# Side-chain requirements of a minibinder against the endopeptidase HyCI

The starting design is an 87-residue minibinder that sits with its first and fourth helices against the hydrogenase 3 maturation endopeptidase HyCI from a Bacillota bacterium. All structures and outcomes here are computed, and nothing rests on measured binding.

Target sequence: MNEVARELSRIIKKSSRVAFLGVGSPLRSDDNVGNRIVALLAEKLPSRPGREFRFYQGESAPENFTGAIRDFQPEYLIVFDAAELNKPPGTAELIPPERIDGAGFASHVLPLKIIGAYLQAVTDCRILTVGIQPEDLSFGESLSETVAAAITDLVAELVGDWE

Starting design: MSVAEEVLEAIDELAKEFKGDDPEEFFRIVKKLLKKLGLEEVFEKYKDEIKEKAKSLFELYLSGKNTPADILLEIIIFVLRLVEENQ

Here is the predicted structure of the unmutated complex.
């Protein structure tokens, strides 16, 4: 099992409220990977009594959802974004807060840090950031085949373990 | 103090000043926020863009979707993106 899928499975099994936020441009191919993961989770992650999920397509303006996230009061906010990990395309990693500046995220780090700090101040949530290695960041509305397959596998592992 | 901490402190302070339904008061607070963060020259350079964005954010506040702090956060993120896109 992928280490990211294992950690996310642990979180959703133990938490009452989890928010999933995708970040990245839908017009830059694999830069959209975070939004696509969240869309797949929204489609495939089954509801359970006492386990609420929210799914946000942040795209290029994740701050549009700060009000909704604040009102939801999640225990965890899981952020997905493309990141240069120097790994094979489609590799997903949990990025600890101290590494965010150096992790090579495709999205601009300072805005995301400000949004995250704001949300932590107005909720009690823990924020986890998942970086996904892109293959193609050129202009385009589709994920590369390699990255699309990788996120499908990641979500299938999580959903399969969730039941 | 980090940049994120400075931004949050400024937002918290200035959100308390905003109590009304007056869009011109909100825009004045946006100007104060940017000046406090050392972005006065950016404000003057992109004043029309910032004013238009502030109007749209103020409408979200009036609809009940966002708090004053939420829209101050959103306007700061908008300004940071303007600076980066024009470099």
């Amino acid at each position: 099992m992928n280490e990211v899928a294992r950690e996310l499975s642990r979180i959703i099994k133990k938490s009452s409220r989890v928010a999933f936020l995708g970040v990245g441009s839908p017009l830059r191919s694999d830069d959209n990977v975070g939004n696509r993961i969240v869309a797949l989770l929204a489609e495939k992650l089954p509801s359970r009594p006492g386990r609420e999920f929210r799914f946000y397509q942040g795209e290029s303006a994740p701050e549009n959802f700060t009000g909704a996230i604040r009102d939801f009061q999640p225990e965890y906010l899981i952020v997905f974004d493309a990141a240069e990990l120097n790994k094979p395309p489609g590799t997903a990693e949990l990025i600890p807060p101290e590494r965010i500046d150096g992790a090579g995220f495709a999205s601009h780090v300072l805005p995301l840090k400000i949004i995250g700090a704001y949300l932590q101040a107005v909720t009690d949530c823990r924020i986890l950031t998942v970086g996904i290695q892109p293959e193609d960041l050129s202009f385009g509305e589709s994920l590369s085949e390699t990255v699309a397959a990788a996120i499908t596998d990641l979500v299938a592992e999580l959903v399969g373990d969730w039941e | 103090m980090s940049v994120a901490e400075e931004v949050l402190e400024a937002i918290d302070e200035l959100a308390k000043e905003f109590k009304g339904d007056d869009p011109e008061e909100f825009f004045r607070i946006v100007k104060k926020l940017l000046k406090k963060l050392g972005l006065e020259e950016v404000f003057e350079k992109y004043k029309d863009e910032i004013k238009e964005k502030a109007k749209s954010l103020f409408e979200l506040y009036l609809s009940g979707k966002n708090t004053p702090a939420d829209i101050l956060l959103e306007i700061i993120i908008f300004v940071l993106r303007l600076v980066e896109e024009n470099q």

Binder helix 1 lays V3, A4, V7 and L8 along a largely nonpolar helical surface formed by target L110, I114, A117 and Y118. Helix 4 adds A69, L73, I77 and L80, together with salt bridges from binder D70 to target R70 and from binder R81 to target E63. Each trial mutates the best design so far, called the incumbent, and is compared with it.

## 1. Position 84

The first trial changes E to A at position 84 in helix 4, where the glutamate rests against target H108 and hydrogen bonds to it. The mutation is computed to be unfavorable and is dropped. Alanine keeps no lasting contact with the target, probably because it is too short to reach the histidine and has no polar group to offer.

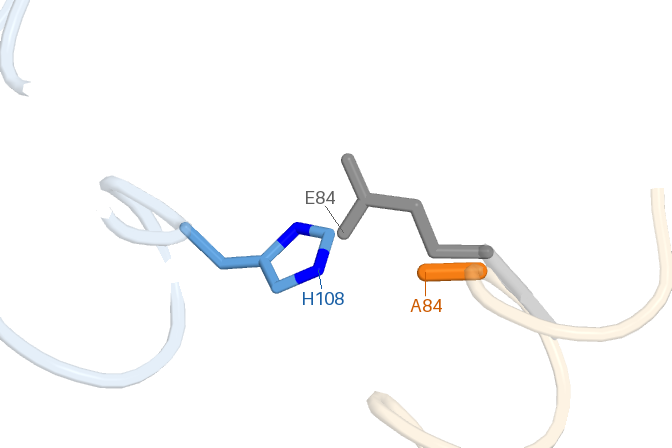
E to A at position 84 beside target H108, with the old side chain gray, the new one orange and target residues blue, as in all the close-ups. Each close-up shows one of several predicted models, with close polar atoms joined by dashes; the text goes by what most predictions agree on, which may be fewer bonds.

## 2. Position 73

In helix 4, L73 lies against target T66 and Y118. Changing L to M at position 73 comes out behind in the prediction, so leucine stays. Methionine keeps both neighbors and also reaches target E63 and I115, while binder D70 settles against Y118. The added contacts do not explain the decline, although ordering a more flexible side chain may carry a cost.

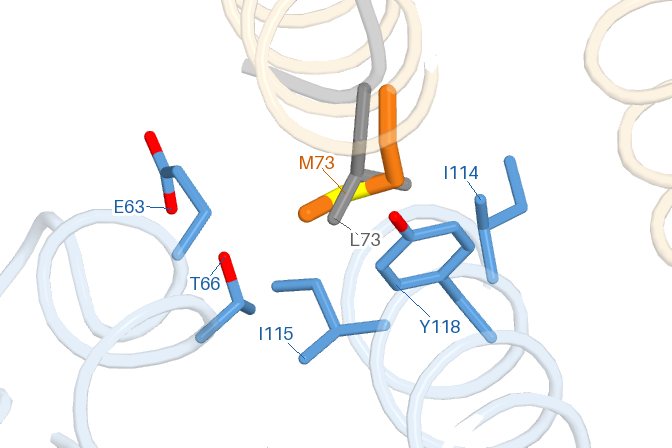
L to M at position 73, with target E63, T66, I114, I115 and Y118.

## 3. Position 7

The next mutation is V to I at position 7, a helix 1 site touching target I114. The variant scores below the incumbent and is set aside. Isoleucine meets the same target residue, so its extra carbon finds no new partner and may disturb a fit that suits valine.

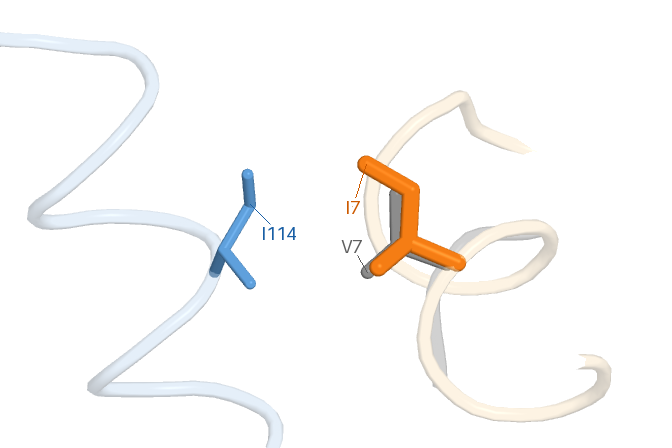
V to I at position 7, with target I114.

## 4. Position 73

Changing L to I at position 73 replaces the leucine against target T66 and Y118 with its isomer. This is predicted to be strongly damaging and is not kept. The binder can no longer be placed reliably on the target. Isoleucine branches at the beta carbon, next to the backbone, which plausibly suits both the helix and this site less well.

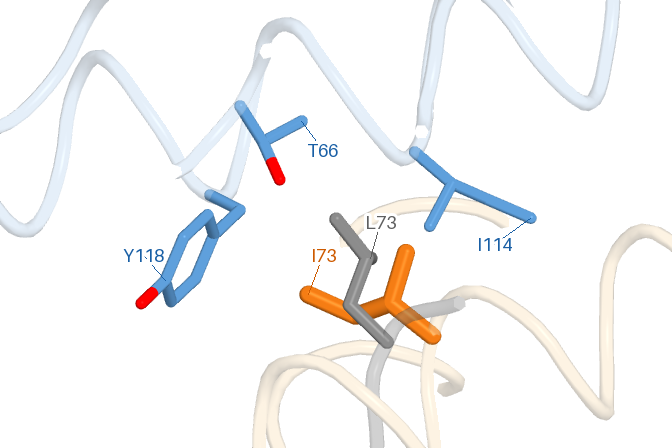
L to I at position 73, with target T66, I114 and Y118.

## 5. Position 8

L8 in helix 1 covers target A117 and Y118. With L to R at position 8, the modelled interaction gets much weaker, and the mutation is discarded. No dependable binding arrangement emerges. A likely cause is the placement of a long, charged side chain on a mostly nonpolar patch.

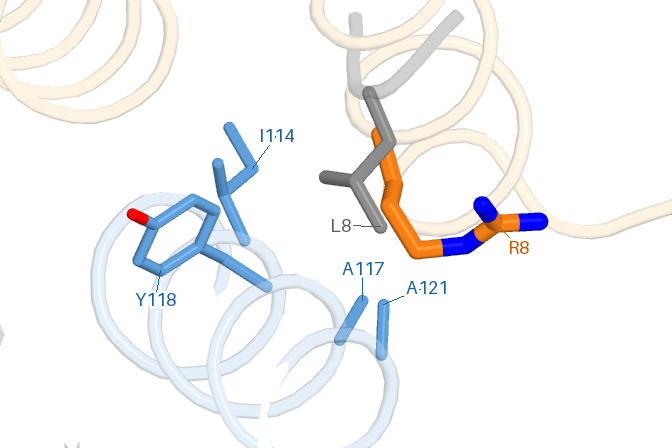
L to R at position 8, with target I114, A117, Y118 and A121.

## 6. Position 81

R81 in helix 4 forms a salt bridge with target E63 and a hydrogen bond to the backbone of target S60, in a loop. Changing R to V at position 81 is computed to be highly unfavorable, and arginine remains. Valine touches target H108 but makes neither polar link. Farther along the helix, target Y118 loses its contact with binder A69 and its backbone hydrogen bond with binder D70, suggesting that arginine helps seat the whole helix.

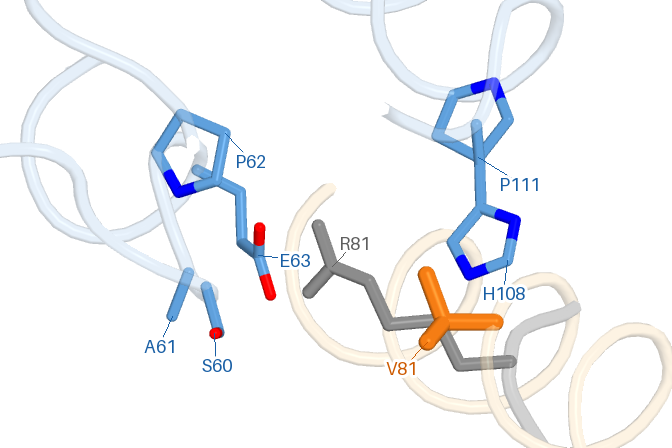
R to V at position 81, with target S60, A61, P62, E63, H108 and P111.

## 7. Positions 8 and 65

This trial combines L to M at position 8, against target A117 and Y118, with K to S at position 65, a loop site that only grazes target R70. The pair scores far below the incumbent and is rejected. Both new residues keep the contacts of the old ones, which leaves the decline unexplained and attributable to neither mutation alone.

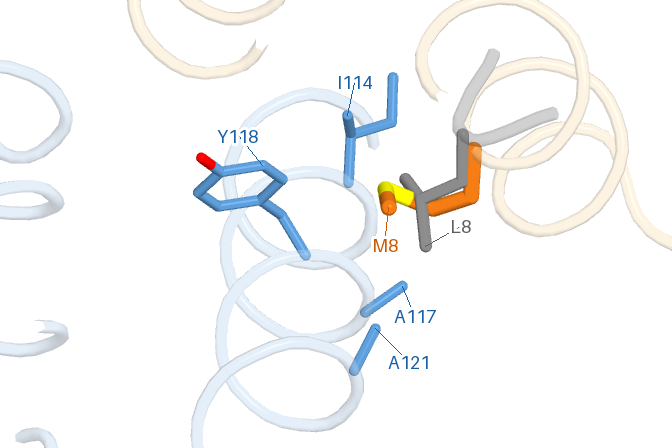
L to M at position 8, with target I114, A117, Y118 and A121.

## 8. Position 7

Changing V to G at position 7 removes the side chain that meets target I114. The variant comes out far behind in the prediction and is dropped. Its position on the target becomes uncertain. Glycine probably leaves a gap over I114, and its backbone freedom may also loosen helix 1.

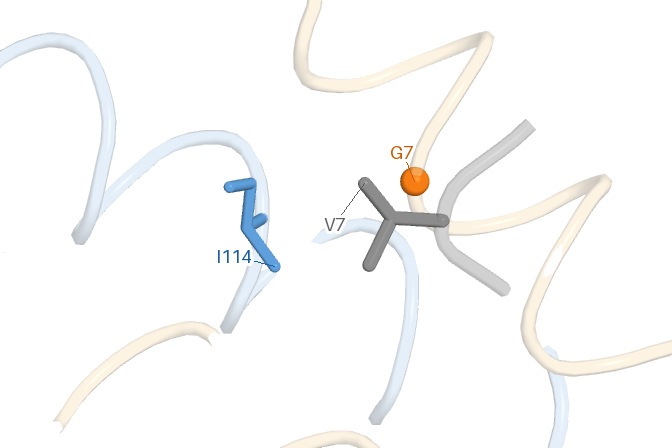
V to G at position 7, with target I114.

## 9. Positions 7 and 67

Here V to F at position 7, facing target I114, accompanies T to Q at position 67, a loop site in marginal contact with target R70 and Y118. Together they are predicted to be very damaging, and neither is retained. Phenylalanine still touches I114, while glutamine has no stable partner. Binder A4 gains target K113, but Y118 loses its contact with binder A69 and its backbone hydrogen bond with binder D70. The bulky ring may shift the binder, though the loop mutation could also be responsible.

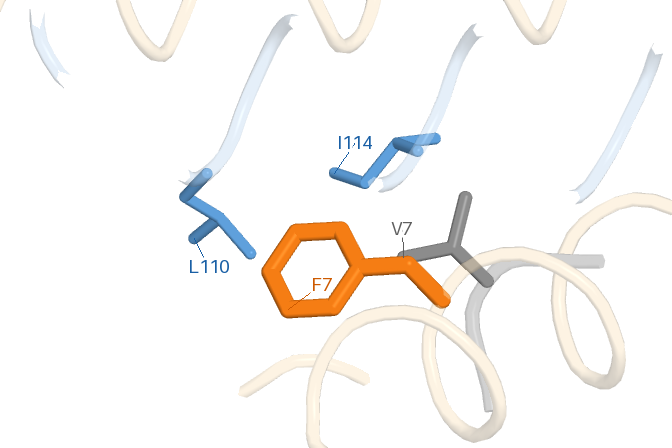
V to F at position 7, with target L110 and I114.

## 10. Position 77

I77 in helix 4 nestles among target E63, P111, I114 and I115. After I to L at position 77, the modelled interaction gets far weaker, so isoleucine stays. The prediction no longer settles on a trustworthy complex. Because the two residues match in size and differ in branching, this central site appears to select for shape.

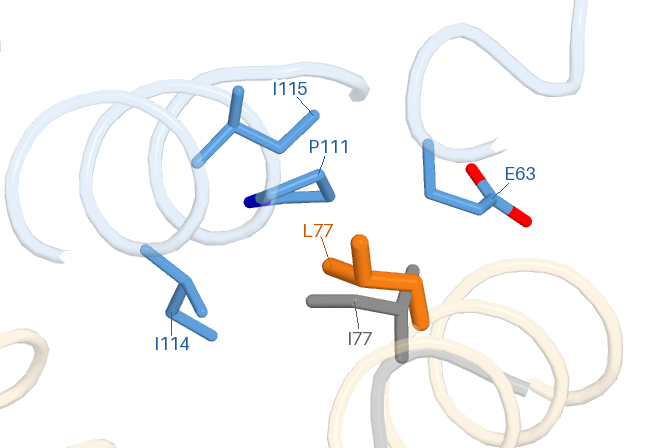
I to L at position 77, with target E63, P111, I114 and I115.

## 11. Positions 3 and 76

This trial pairs V to I at position 3, which touches target L110 from helix 1, with I to F at position 76, a helix 4 site without a persistent target contact. The pair is predicted to be advantageous and becomes the incumbent. I3 only brushes L110, whereas F76 now reaches target I114. Target R70 also gains a backbone hydrogen bond with binder K65 and side-chain packing with binder D70. Fuller cover of I114 by the ring is a plausible reason, but neither mutation is tested alone.

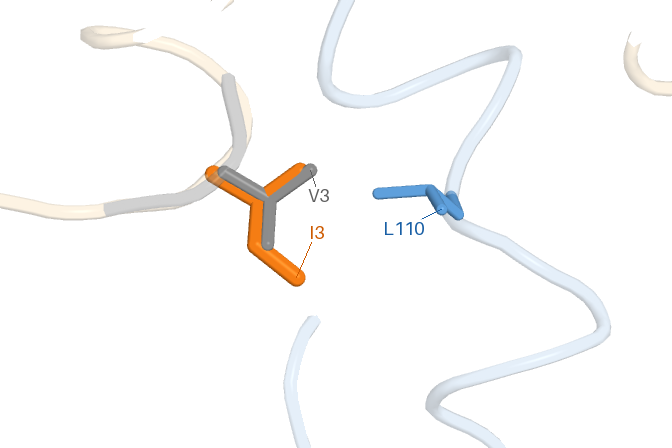
V to I at position 3, with target L110.

## 12. Position 74

E74 in helix 4 lies against target E63. Changing E to Y at position 74 scores far below the new incumbent and is discarded. Tyrosine keeps that contact and adds a hydrogen bond to target T66, but binder D70 loses its packing against target R70. The rigid ring may be too large here, outweighing the added bond.

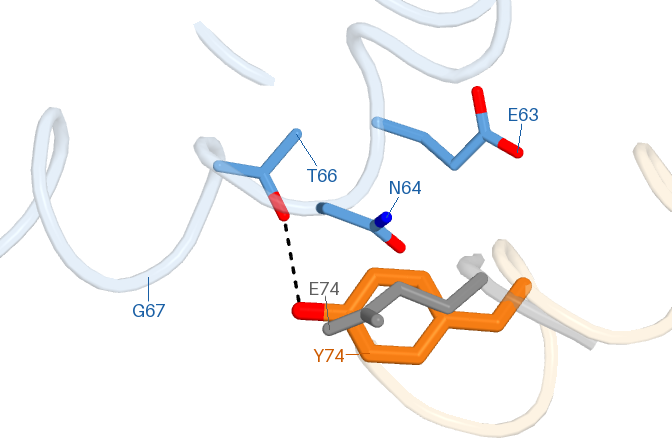
E to Y at position 74, with target E63, N64, T66 and G67.

## 13. Positions 73 and 76

L to I at position 73, against target T66 and Y118, is now combined with F to Y at position 76, against target I114. The combination is computed to be highly unfavorable and is not adopted. I73 keeps Y118 but loses T66, and Y76 still meets I114. Packing also disappears between binder I77 and I114, and between binder D70 and target R70. Trial 4 makes isoleucine a likely contributor, leaving the effect of the tyrosine hydroxyl unresolved.

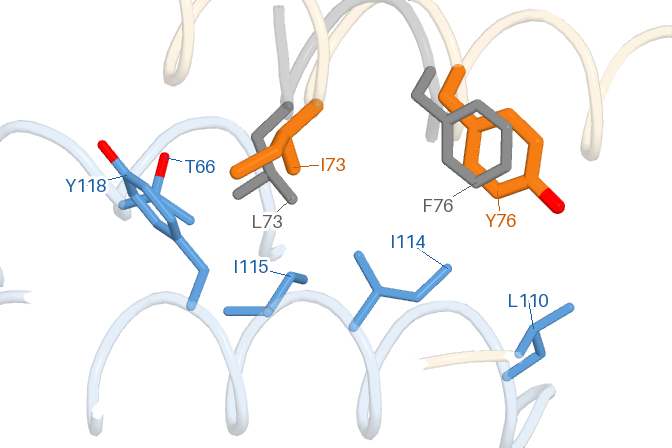
L to I at position 73 and F to Y at position 76, with target T66, L110, I114, I115 and Y118.

## 14. Positions 73 and 84

The mutations are L to V at position 73, against target T66 and Y118, and E to D at position 84, which in this incumbent only skims target S107. The variant comes out far behind in the prediction, and the incumbent stands. V73 retains only Y118, D84 has no lasting partner, and binder I77 loses target I114. Binder I3, A4 and D70 gain packing against target L110, K113 and Y118, respectively. The losses resemble those in trial 13, again implicating beta branching, although aspartate may share the cost.

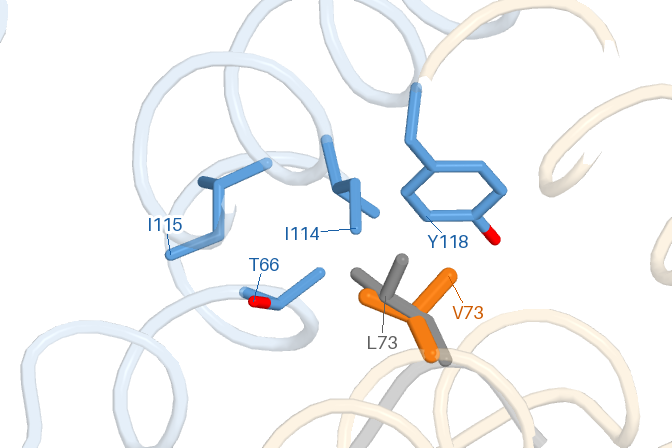
L to V at position 73, with target T66, I114, I115 and Y118.

## 15. Position 4

A4 in helix 1 sits against target I114. Changing A to M at position 4 is predicted to be damaging, so alanine is kept. Methionine extends to target K113 and A117 as well, and binder R81 gains target P111. However, binder V7 loses I114, and the backbone hydrogen bond between binder K65 and target R70 disappears. The longer side chain may prop helix 1 away from the surface.

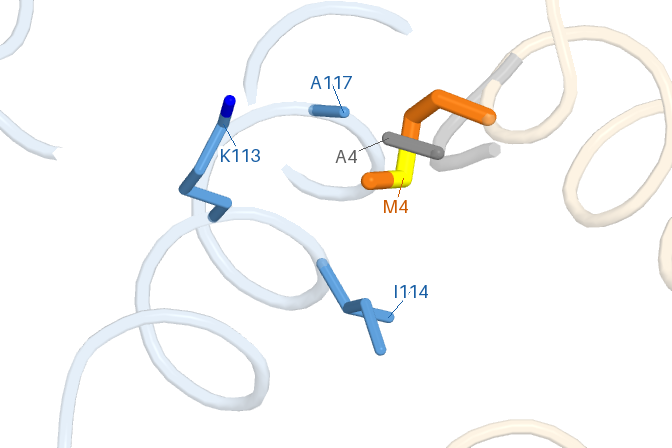
A to M at position 4, with target K113, I114 and A117.

## 16. Position 74

Changing E to Q at position 74 replaces the carboxylate beside target E63 with a neutral amide. The modelled interaction gets stronger, and the mutation is carried forward. Glutamine stays against E63 and hydrogen bonds both to its backbone and to target T66. It probably relieves repulsion between neighboring acids while supplying a hydrogen bond donor. Tyrosine also removes the charge and bonds to T66, so the smaller size and the backbone bond are the likely distinctions.

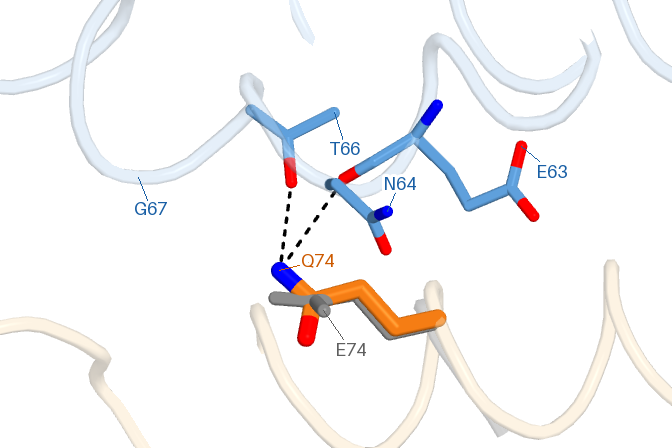
E to Q at position 74, with target E63, N64, T66 and G67.

## The resulting design

The best design overall carries V to I at position 3, I to F at position 76 and E to Q at position 74. It scores far above the starting design, and its interface is predicted with confidence.

Final design: MSIAEEVLEAIDELAKEFKGDDPEEFFRIVKKLLKKLGLEEVFEKYKDEIKEKAKSLFELYLSGKNTPADILLQIFIFVLRLVEENQ

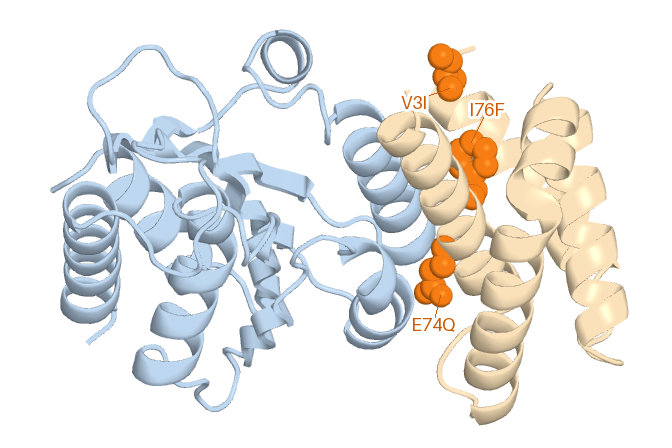
The whole final complex, with the target pale blue, the binder pale orange and side chains that differ from the start as orange spheres.

## What the target wants from a binder

The predictions favor a closely fitted nonpolar core over target L110, P111, I114, I115, A117 and Y118. Binder helix 4 supplies isoleucine at 77 and leucine at 73 and 80, with A69 beside target Y118. Phenylalanine at 76 adds cover of target I114, though its benefit is seen only together with isoleucine at 3. Helix 1 fares best with a small alanine at 4, valine at 7 and leucine at 8.

Around this core, the predictions favor arginine at 81 for target E63 and S60, and a neutral amide at 74 for target E63 and T66. Binder D70, never mutated, links to target R70 and Y118. Glutamate at 84 is preferred to alanine in the starting design, although its contact with target H108 does not persist.

The predictions argue against beta branching or methionine at 73, leucine at 77, arginine at 8, valine at 81, tyrosine at 74, methionine at 4, and either removing or enlarging the side chain at 7. On this surface they favor the shape that fits each site over a side chain that merely reaches more neighbors.